# Reading a nanobody's interface with a Bacteroidales PIN domain-containing protein

Target sequence: MENNCVLLDTSFFIRLLNAEDPLHDNAMGYFRYFLQHDFVIKVSTIAIAEYCVKGEADDLPLKNMQIVPFNFDHALRAGKMIAEVYAEKKRRGASITPRAVVPNDTKMFAQADVELDINYYGTADVECKKVYELIKSAEGQLNFNFIDITIPYTQYFGLLDF

Starting nanobody: QVQLQESGGGSVQPGGSLTLSCAASGYTKNIVHSGWFRQAPGKENEGVAAIFTVDDWTTYADSVKGRFTISRDNAKDTVYLRMNSLKPEDTAIYYCASRAPPGKYTPPIDYWGQGTQVTVSS

Predicted complex (target, then binder):
């Protein structure tokens, strides 16, 4: 059986690395859980670029992680995801101002969807969750499990109805 | 691919004690969370206690806190529920359950035992 693998975005690391952040305990709980259960923890080069607007790469626990470069297959998948989002918005009658802009969240969802071993995508960002739900409704199926870390790991991974 | 076998149920008087056991067999490596549920006659199934397989983090229903203790033995793939100070309202069929989280292409899987009767009466 292959190990579980999680792709974590910038918002996760911001919470993890700031002990005073309201979501720090949740982020730390997930990080320990992943390590204790032998998850392969991945971080996108996109997330590293976002983090480094204010931080330093050396802040990140890179020794515990693998770096996922954004590649050609990821780019093709990301473009298709956004195309489907625009088609879905049009079907719902939303006012659409078309731009050829692919948000970073969508690029990283494309990485998690395409990479054969990535089971989970983890984020602390409410807006990222909204983008995920929109893409999922437009595509119908995404090949990863979404972790909203505002929900503690004990609730996310625990038994249903407890 | 995982089978759960409960044991230890039976009848006791109020204030008595019982220990339930749940032995897991098969491919147990993906199990992350195990616990006990119960169903009294005419009532819905309710969670009693649960424990994570690695960090031993536990959860208890309010109605059993301080009276019941969940524990596990990793070497035996067995989870225990020690029930003290039993009350008539604890009478139920107790079910062992375990959870494997979802994979990339697979949904989460919950495994259930067959249930064991616990009866608390005079």

The site spans the target's helical residues around H37 and T154, its strand residues Y120 and N145 with neighboring loops, and its tail, G158 to F162. The nanobody meets it with its binding loops, CDR1 to CDR3, and framework residue F37.

Residues belong to the nanobody unless labelled as the target's, and numbering is sequential along each chain, without an antibody scheme. All structures here are computed, so every effect on binding is a prediction, not a measurement.

## CDR1 and the target's tail

Q: S34 in CDR1 grazes target L159. If S34T is the only difference from the start, does predicted binding stay the same?

A: No, it drops sharply, and no reliable pose emerges. Threonine's extra methyl may disturb local packing, but so slight a contact explains little. The start remains the working design.

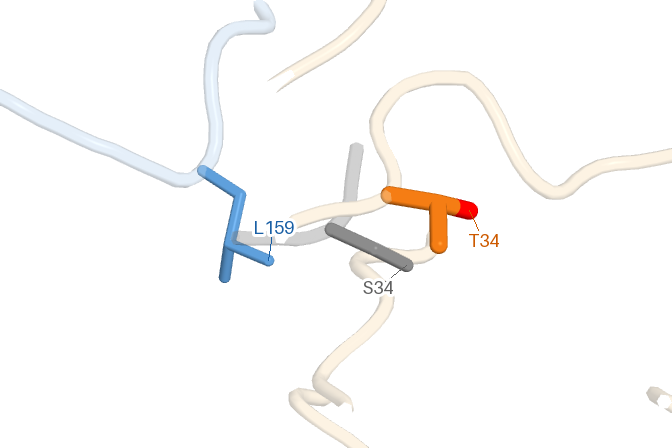
S34T beside target L159, with the old side chain gray, the new one orange and target residues blue. Each close-up shows one of several predicted models, with close polar atoms joined by dashes; the text counts only contacts that most of the models share.

Q: H33 packs against target G158 and L159 and hydrogen-bonds to the latter's backbone. Is H33Q bad news for binding?

A: Yes, predicted binding weakens. Glutamine keeps the hydrogen bond and the contact with target G158 but stops packing against L159. F37 and A50 trade target F162 for L160, which R99 loses. The histidine ring may help position the tail.

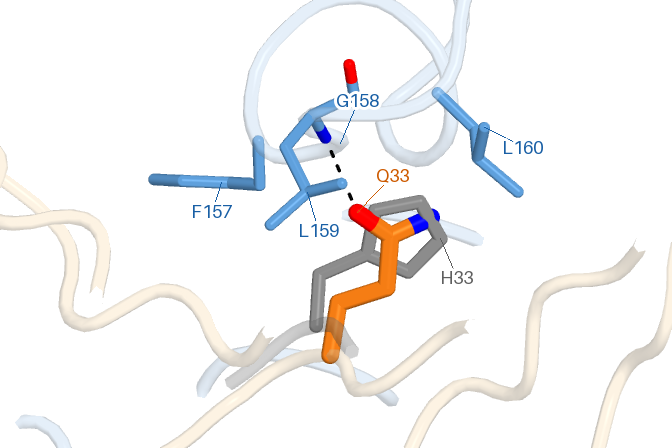
H33Q with target F157, G158, L159 and L160.

## CDR2 and the CDR3 prolines

Q: V54 in CDR2 touches target Q36 and H37. P102 in CDR3 rests on target Y120 and N145, its backbone hydrogen-bonding to that tyrosine. Is V54R with P102L better, worse or a tie?

A: Far worse in the prediction, with no dependable pose. A long charged side chain could crowd the helix, or losing proline could loosen CDR3; this candidate cannot separate the two.

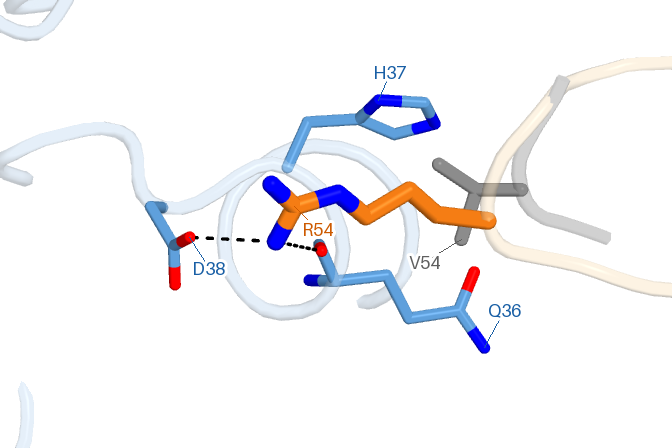
V54R with target Q36, H37 and D38.

Q: A50 in CDR2 meets target F162, and P102 meets target Y120 and N145. Does A50M with P102S retain, exceed or fall short of the working design's binding?

A: It is predicted to fall far short, and its placement is uncertain. Methionine's bulk and serine's flexibility are both plausible causes.

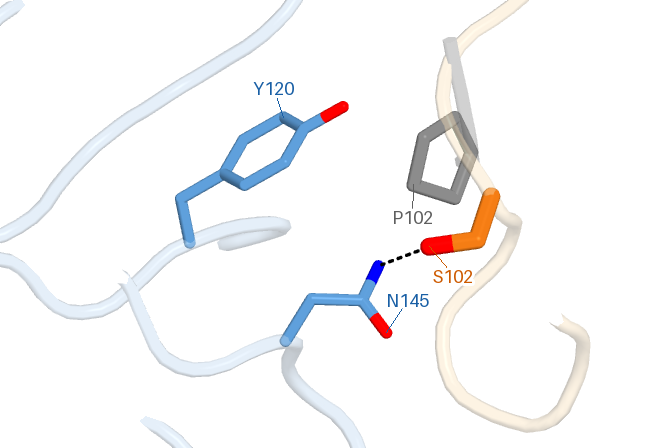
P102S with target Y120 and N145.

Q: P101 lies against target F157. Is binding gained or reduced with P101N?

A: Predicted binding is greatly reduced, with no convincing complex. Polar, flexible asparagine probably substitutes poorly for a rigid, nonpolar ring against phenylalanine.

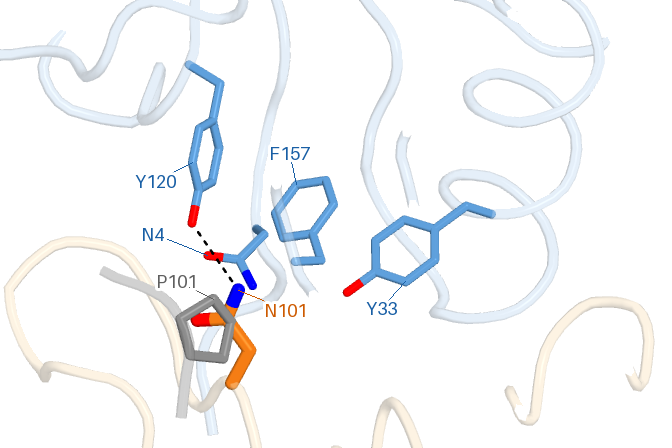
P101N with target N4, Y33, Y120 and F157.

## The margins of CDR1 and CDR3

Q: S34 brushes target L159, while P108 in CDR3 has no lasting target contact. If S34T and P108A are the only mutations, does predicted binding stay the same?

A: No, it increases, and this candidate becomes the working design. Contacts at both positions are unchanged and do not explain the gain. Since S34T alone fares badly, P108A helps when T34 is present, perhaps by letting CDR3 settle differently. Its effect alone is unknown.

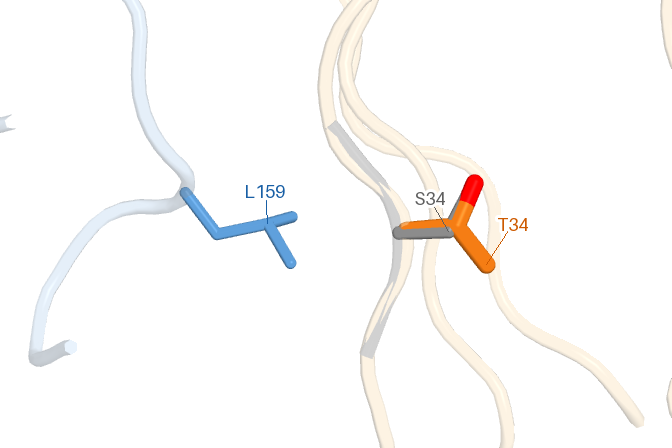
S34T beside target L159.

## The helical face and the CDR3 tip

Q: F52 in CDR2 nestles among target Y33, T154, F157 and G158. May I ask whether F52I is bad news for binding?

A: Yes, very bad news in the prediction, and no pose is trustworthy. Isoleucine is also hydrophobic, but probably cannot replace a broad, flat ring among aromatic neighbors.

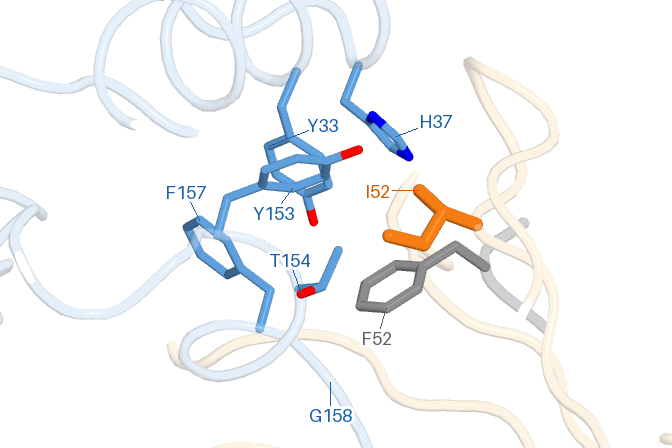
F52I with target Y33, T154, F157 and G158.

Q: The backbone of G103 hydrogen-bonds to target N145. Would you tag G103D better, worse or tie?

A: Worse, by a wide predicted margin, without a settled pose. This turn may need glycine's small size or unusual backbone freedom.

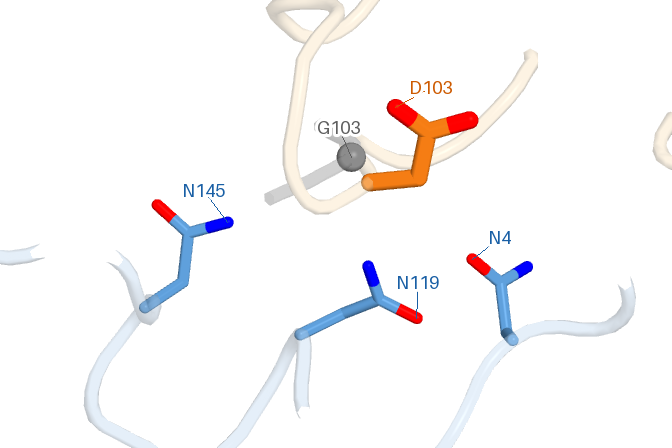
G103D with target N4, N119 and N145.

Q: N30 in CDR1 makes no consistent target contact, while P102 bonds to target Y120 and touches N145. Does N30S with P102L retain, exceed or fall short of the working design's binding?

A: It falls far short in the prediction, with no clear docking. The contacts make P102L the likelier cause, though neither mutation is isolated.

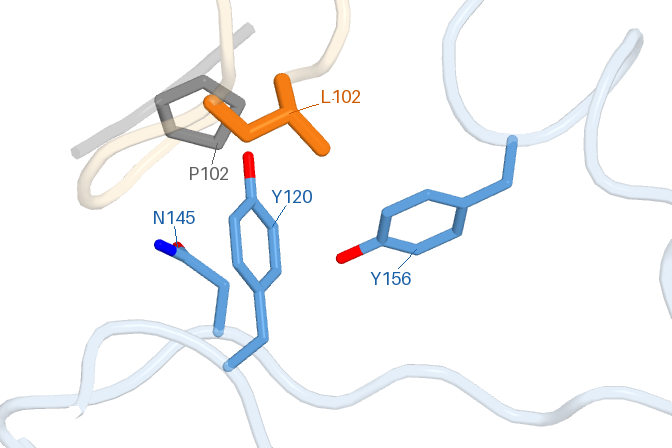
P102L, laid onto the earlier design's pose, with target Y120, N145 and Y156.

Q: G103 bonds to target N145, and A108 has no regular target partner. Is binding gained or reduced with G103R and A108P?

A: Predicted binding is heavily reduced, and the pose is unresolved. Arginine may crowd the turn, but this candidate also restores the unfavorable pairing of T34 with P108.

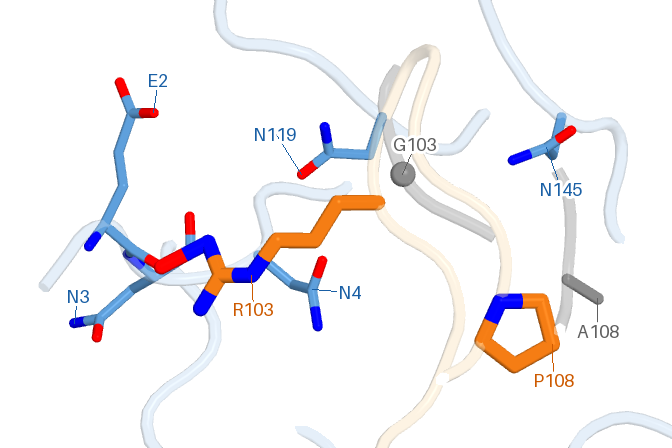
G103R and A108P with target E2, N3, N4, N119 and N145.

Q: K104 hydrogen-bonds to the target's backbone at A112, D113, E115, I118 and N143, and lies along target L116, I118, N119 and N143. With K104Y alone, does predicted binding stay the same?

A: No, it falls steeply, leaving no credible pose. Lysine's slender chain likely delivers a positive charge to a cluster of carbonyl oxygens, which bulky, neutral tyrosine cannot do.

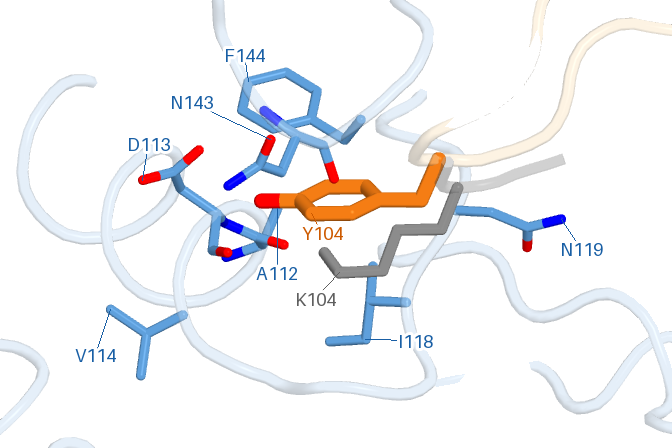
K104Y, laid onto the earlier design's pose, with target A112, D113, I118, N119 and N143.

Q: W57 in CDR2 leans on target T154. Is W57F bad news for binding?

A: Yes, predicted binding declines. F57 still touches target T154, and V54 adds a contact with target Y33. The smaller ring probably covers this surface less fully.

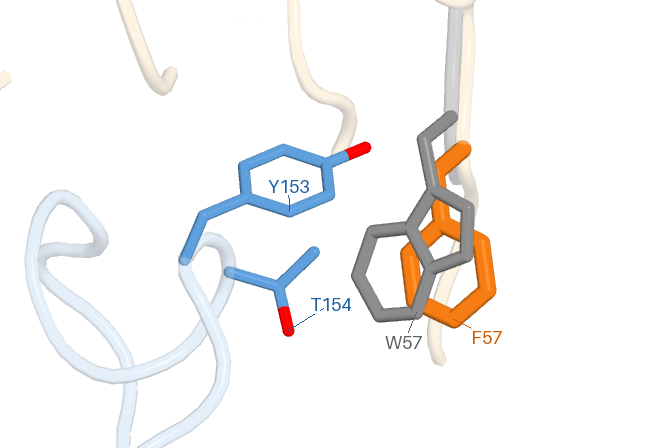
W57F with target Y153 and T154.

Q: P102 sits against target N145 and bonds to target Y120. Which tag fits P102Y: better, worse or tie?

A: Much worse, as modelled, with no reliable placement. Tyrosine has a backbone carbonyl too, so proline's compact, rigid shape is probably what matters. That also fits the candidates carrying leucine or serine here.

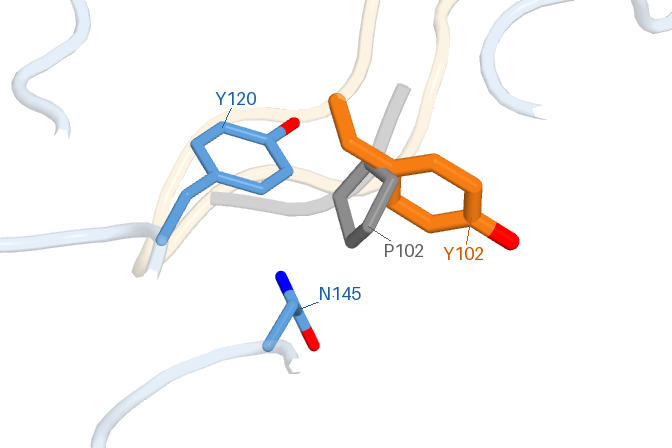
P102Y with target Y120 and N145.

Q: G103 meets target N145 through its backbone. Does G103Y retain, exceed or fall short of the working design's binding?

A: It is predicted to fall far short. Y103 reaches target M1 and N119 but loses the bond to N145. K104 gains bonds to target L116 and N145, while losing those to A112 and E115 and its packing against L116. Y105 picks up target Q141. A side chain at 103 seems to disturb the turn and unseat K104, a cost the new contacts do not repay.

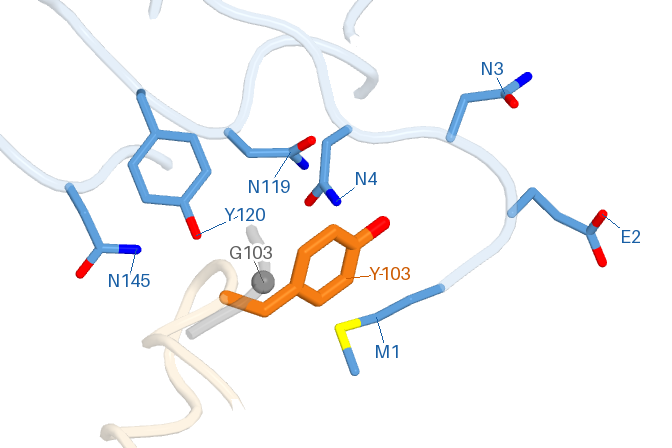
G103Y with target M1, N119, Y120 and N145.

## Around the target's tail

Q: S98, near the base of CDR3, only skims target L159. Is binding gained or reduced with S98G?

A: Gained, in the prediction, and S98G joins the working design. G98 still only skims target L159, so the contacts offer no explanation. Glycine may give the loop room to settle.

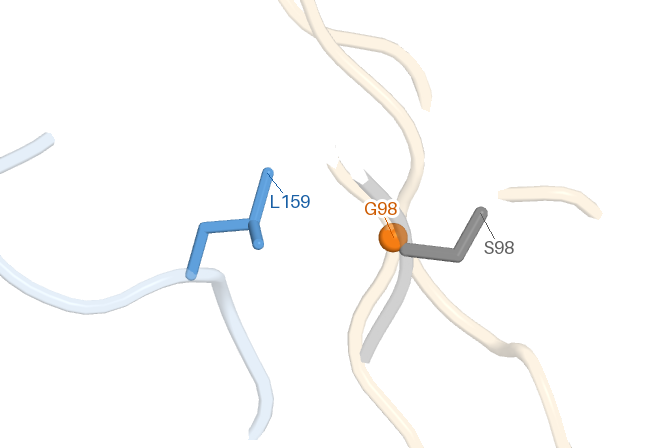
S98G beside target L159.

Q: A50 touches target F162, and V54 touches target Q36 and H37. If A50E and V54A are the only differences from the working design, does predicted binding hold steady?

A: No, it decreases greatly, with no well-defined complex. Glutamate may force bulk and charge against a hydrophobic ring, and alanine may leave a gap at the helix. Either or both could be responsible.

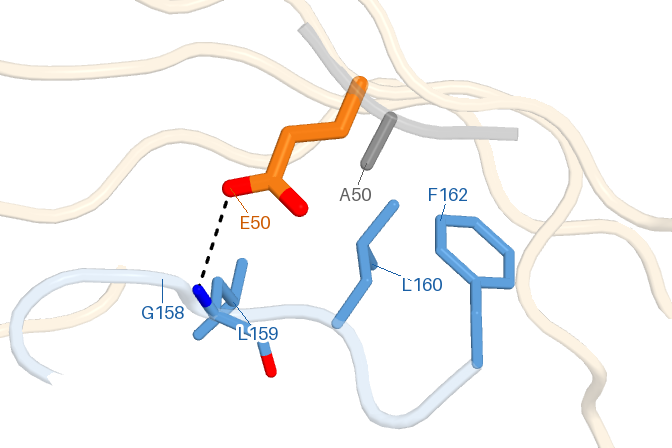
A50E with target G158, L159, L160 and F162.

Q: G98 lies just within reach of target L159. May I ask whether G98I is bad news for binding?

A: Yes, the predicted loss is large. I98 itself hardly meets target L159, but A97 loses that contact and D110 gains it, while F37 and A50 switch from target F162 to L160. Bulk here seems to displace the tail, consistent with glycine outranking serine.

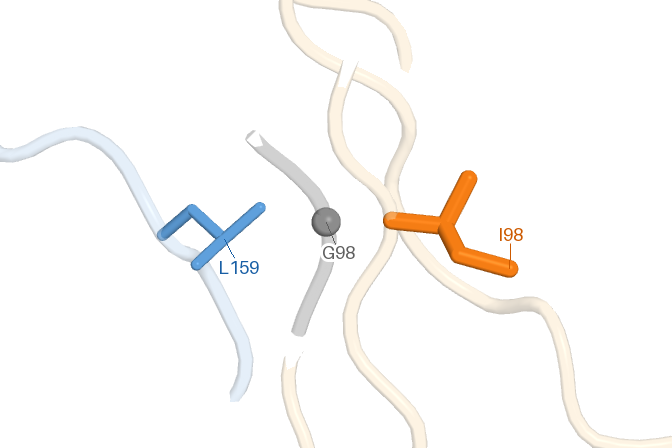
G98I beside target L159.

Q: T59 in CDR2 contacts target F162, and P101 contacts target F157. Would you tag T59V with P101I better, worse or tie?

A: Far worse, as computed, and no pose is convincing. Losing proline may unsettle CDR3, as P101N suggests, though removing threonine's hydroxyl could also contribute.

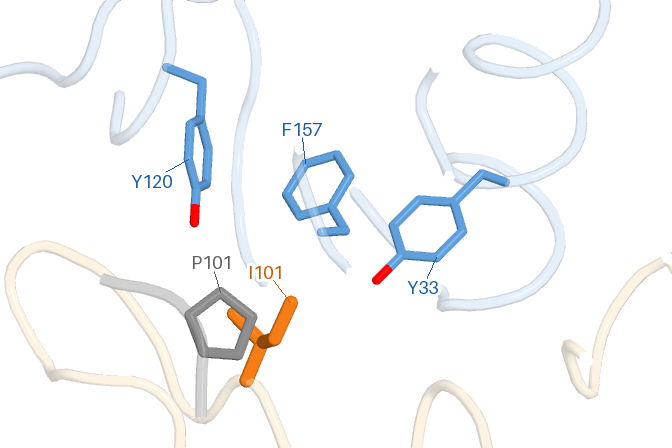
P101I with target Y33, Y120 and F157.

## The whole interface

The best design carries S34T, S98G and P108A, and is predicted to bind far better than the start, with a confidently modelled interface.

Its sequence: QVQLQESGGGSVQPGGSLTLSCAASGYTKNIVHTGWFRQAPGKENEGVAAIFTVDDWTTYADSVKGRFTISRDNAKDTVYLRMNSLKPEDTAIYYCAGRAPPGKYTPAIDYWGQGTQVTVSS

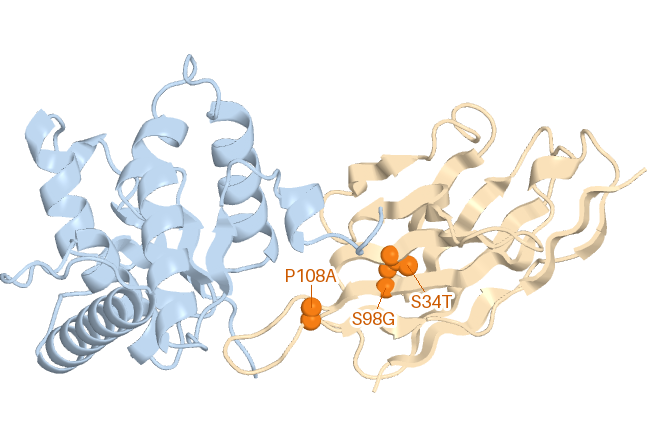
The final complex, with the target pale blue, the nanobody pale orange and the side chains that differ from the start as orange spheres.

At the CDR3 tip, the predictions favor rigid prolines at 101 and 102, glycine at 103, and lysine at 104 to reach the target's backbone oxygens. Against the target's helices they favor large aromatics, F52 and W57. V54 and D55 also contact this face, but neither is tested alone.

Along the tail, they favor H33 beside target L159, with F37, A50 and T59 around target F162. Both candidates that shift F37 and A50 onto target L160 rank lower. At the margins, they favor glycine at 98 and T34 paired with A108.

The predictions argue against bulk at 98 or 103, smaller side chains at 52 or 57, replacing the tip's prolines or lysine, and combining T34 with P108.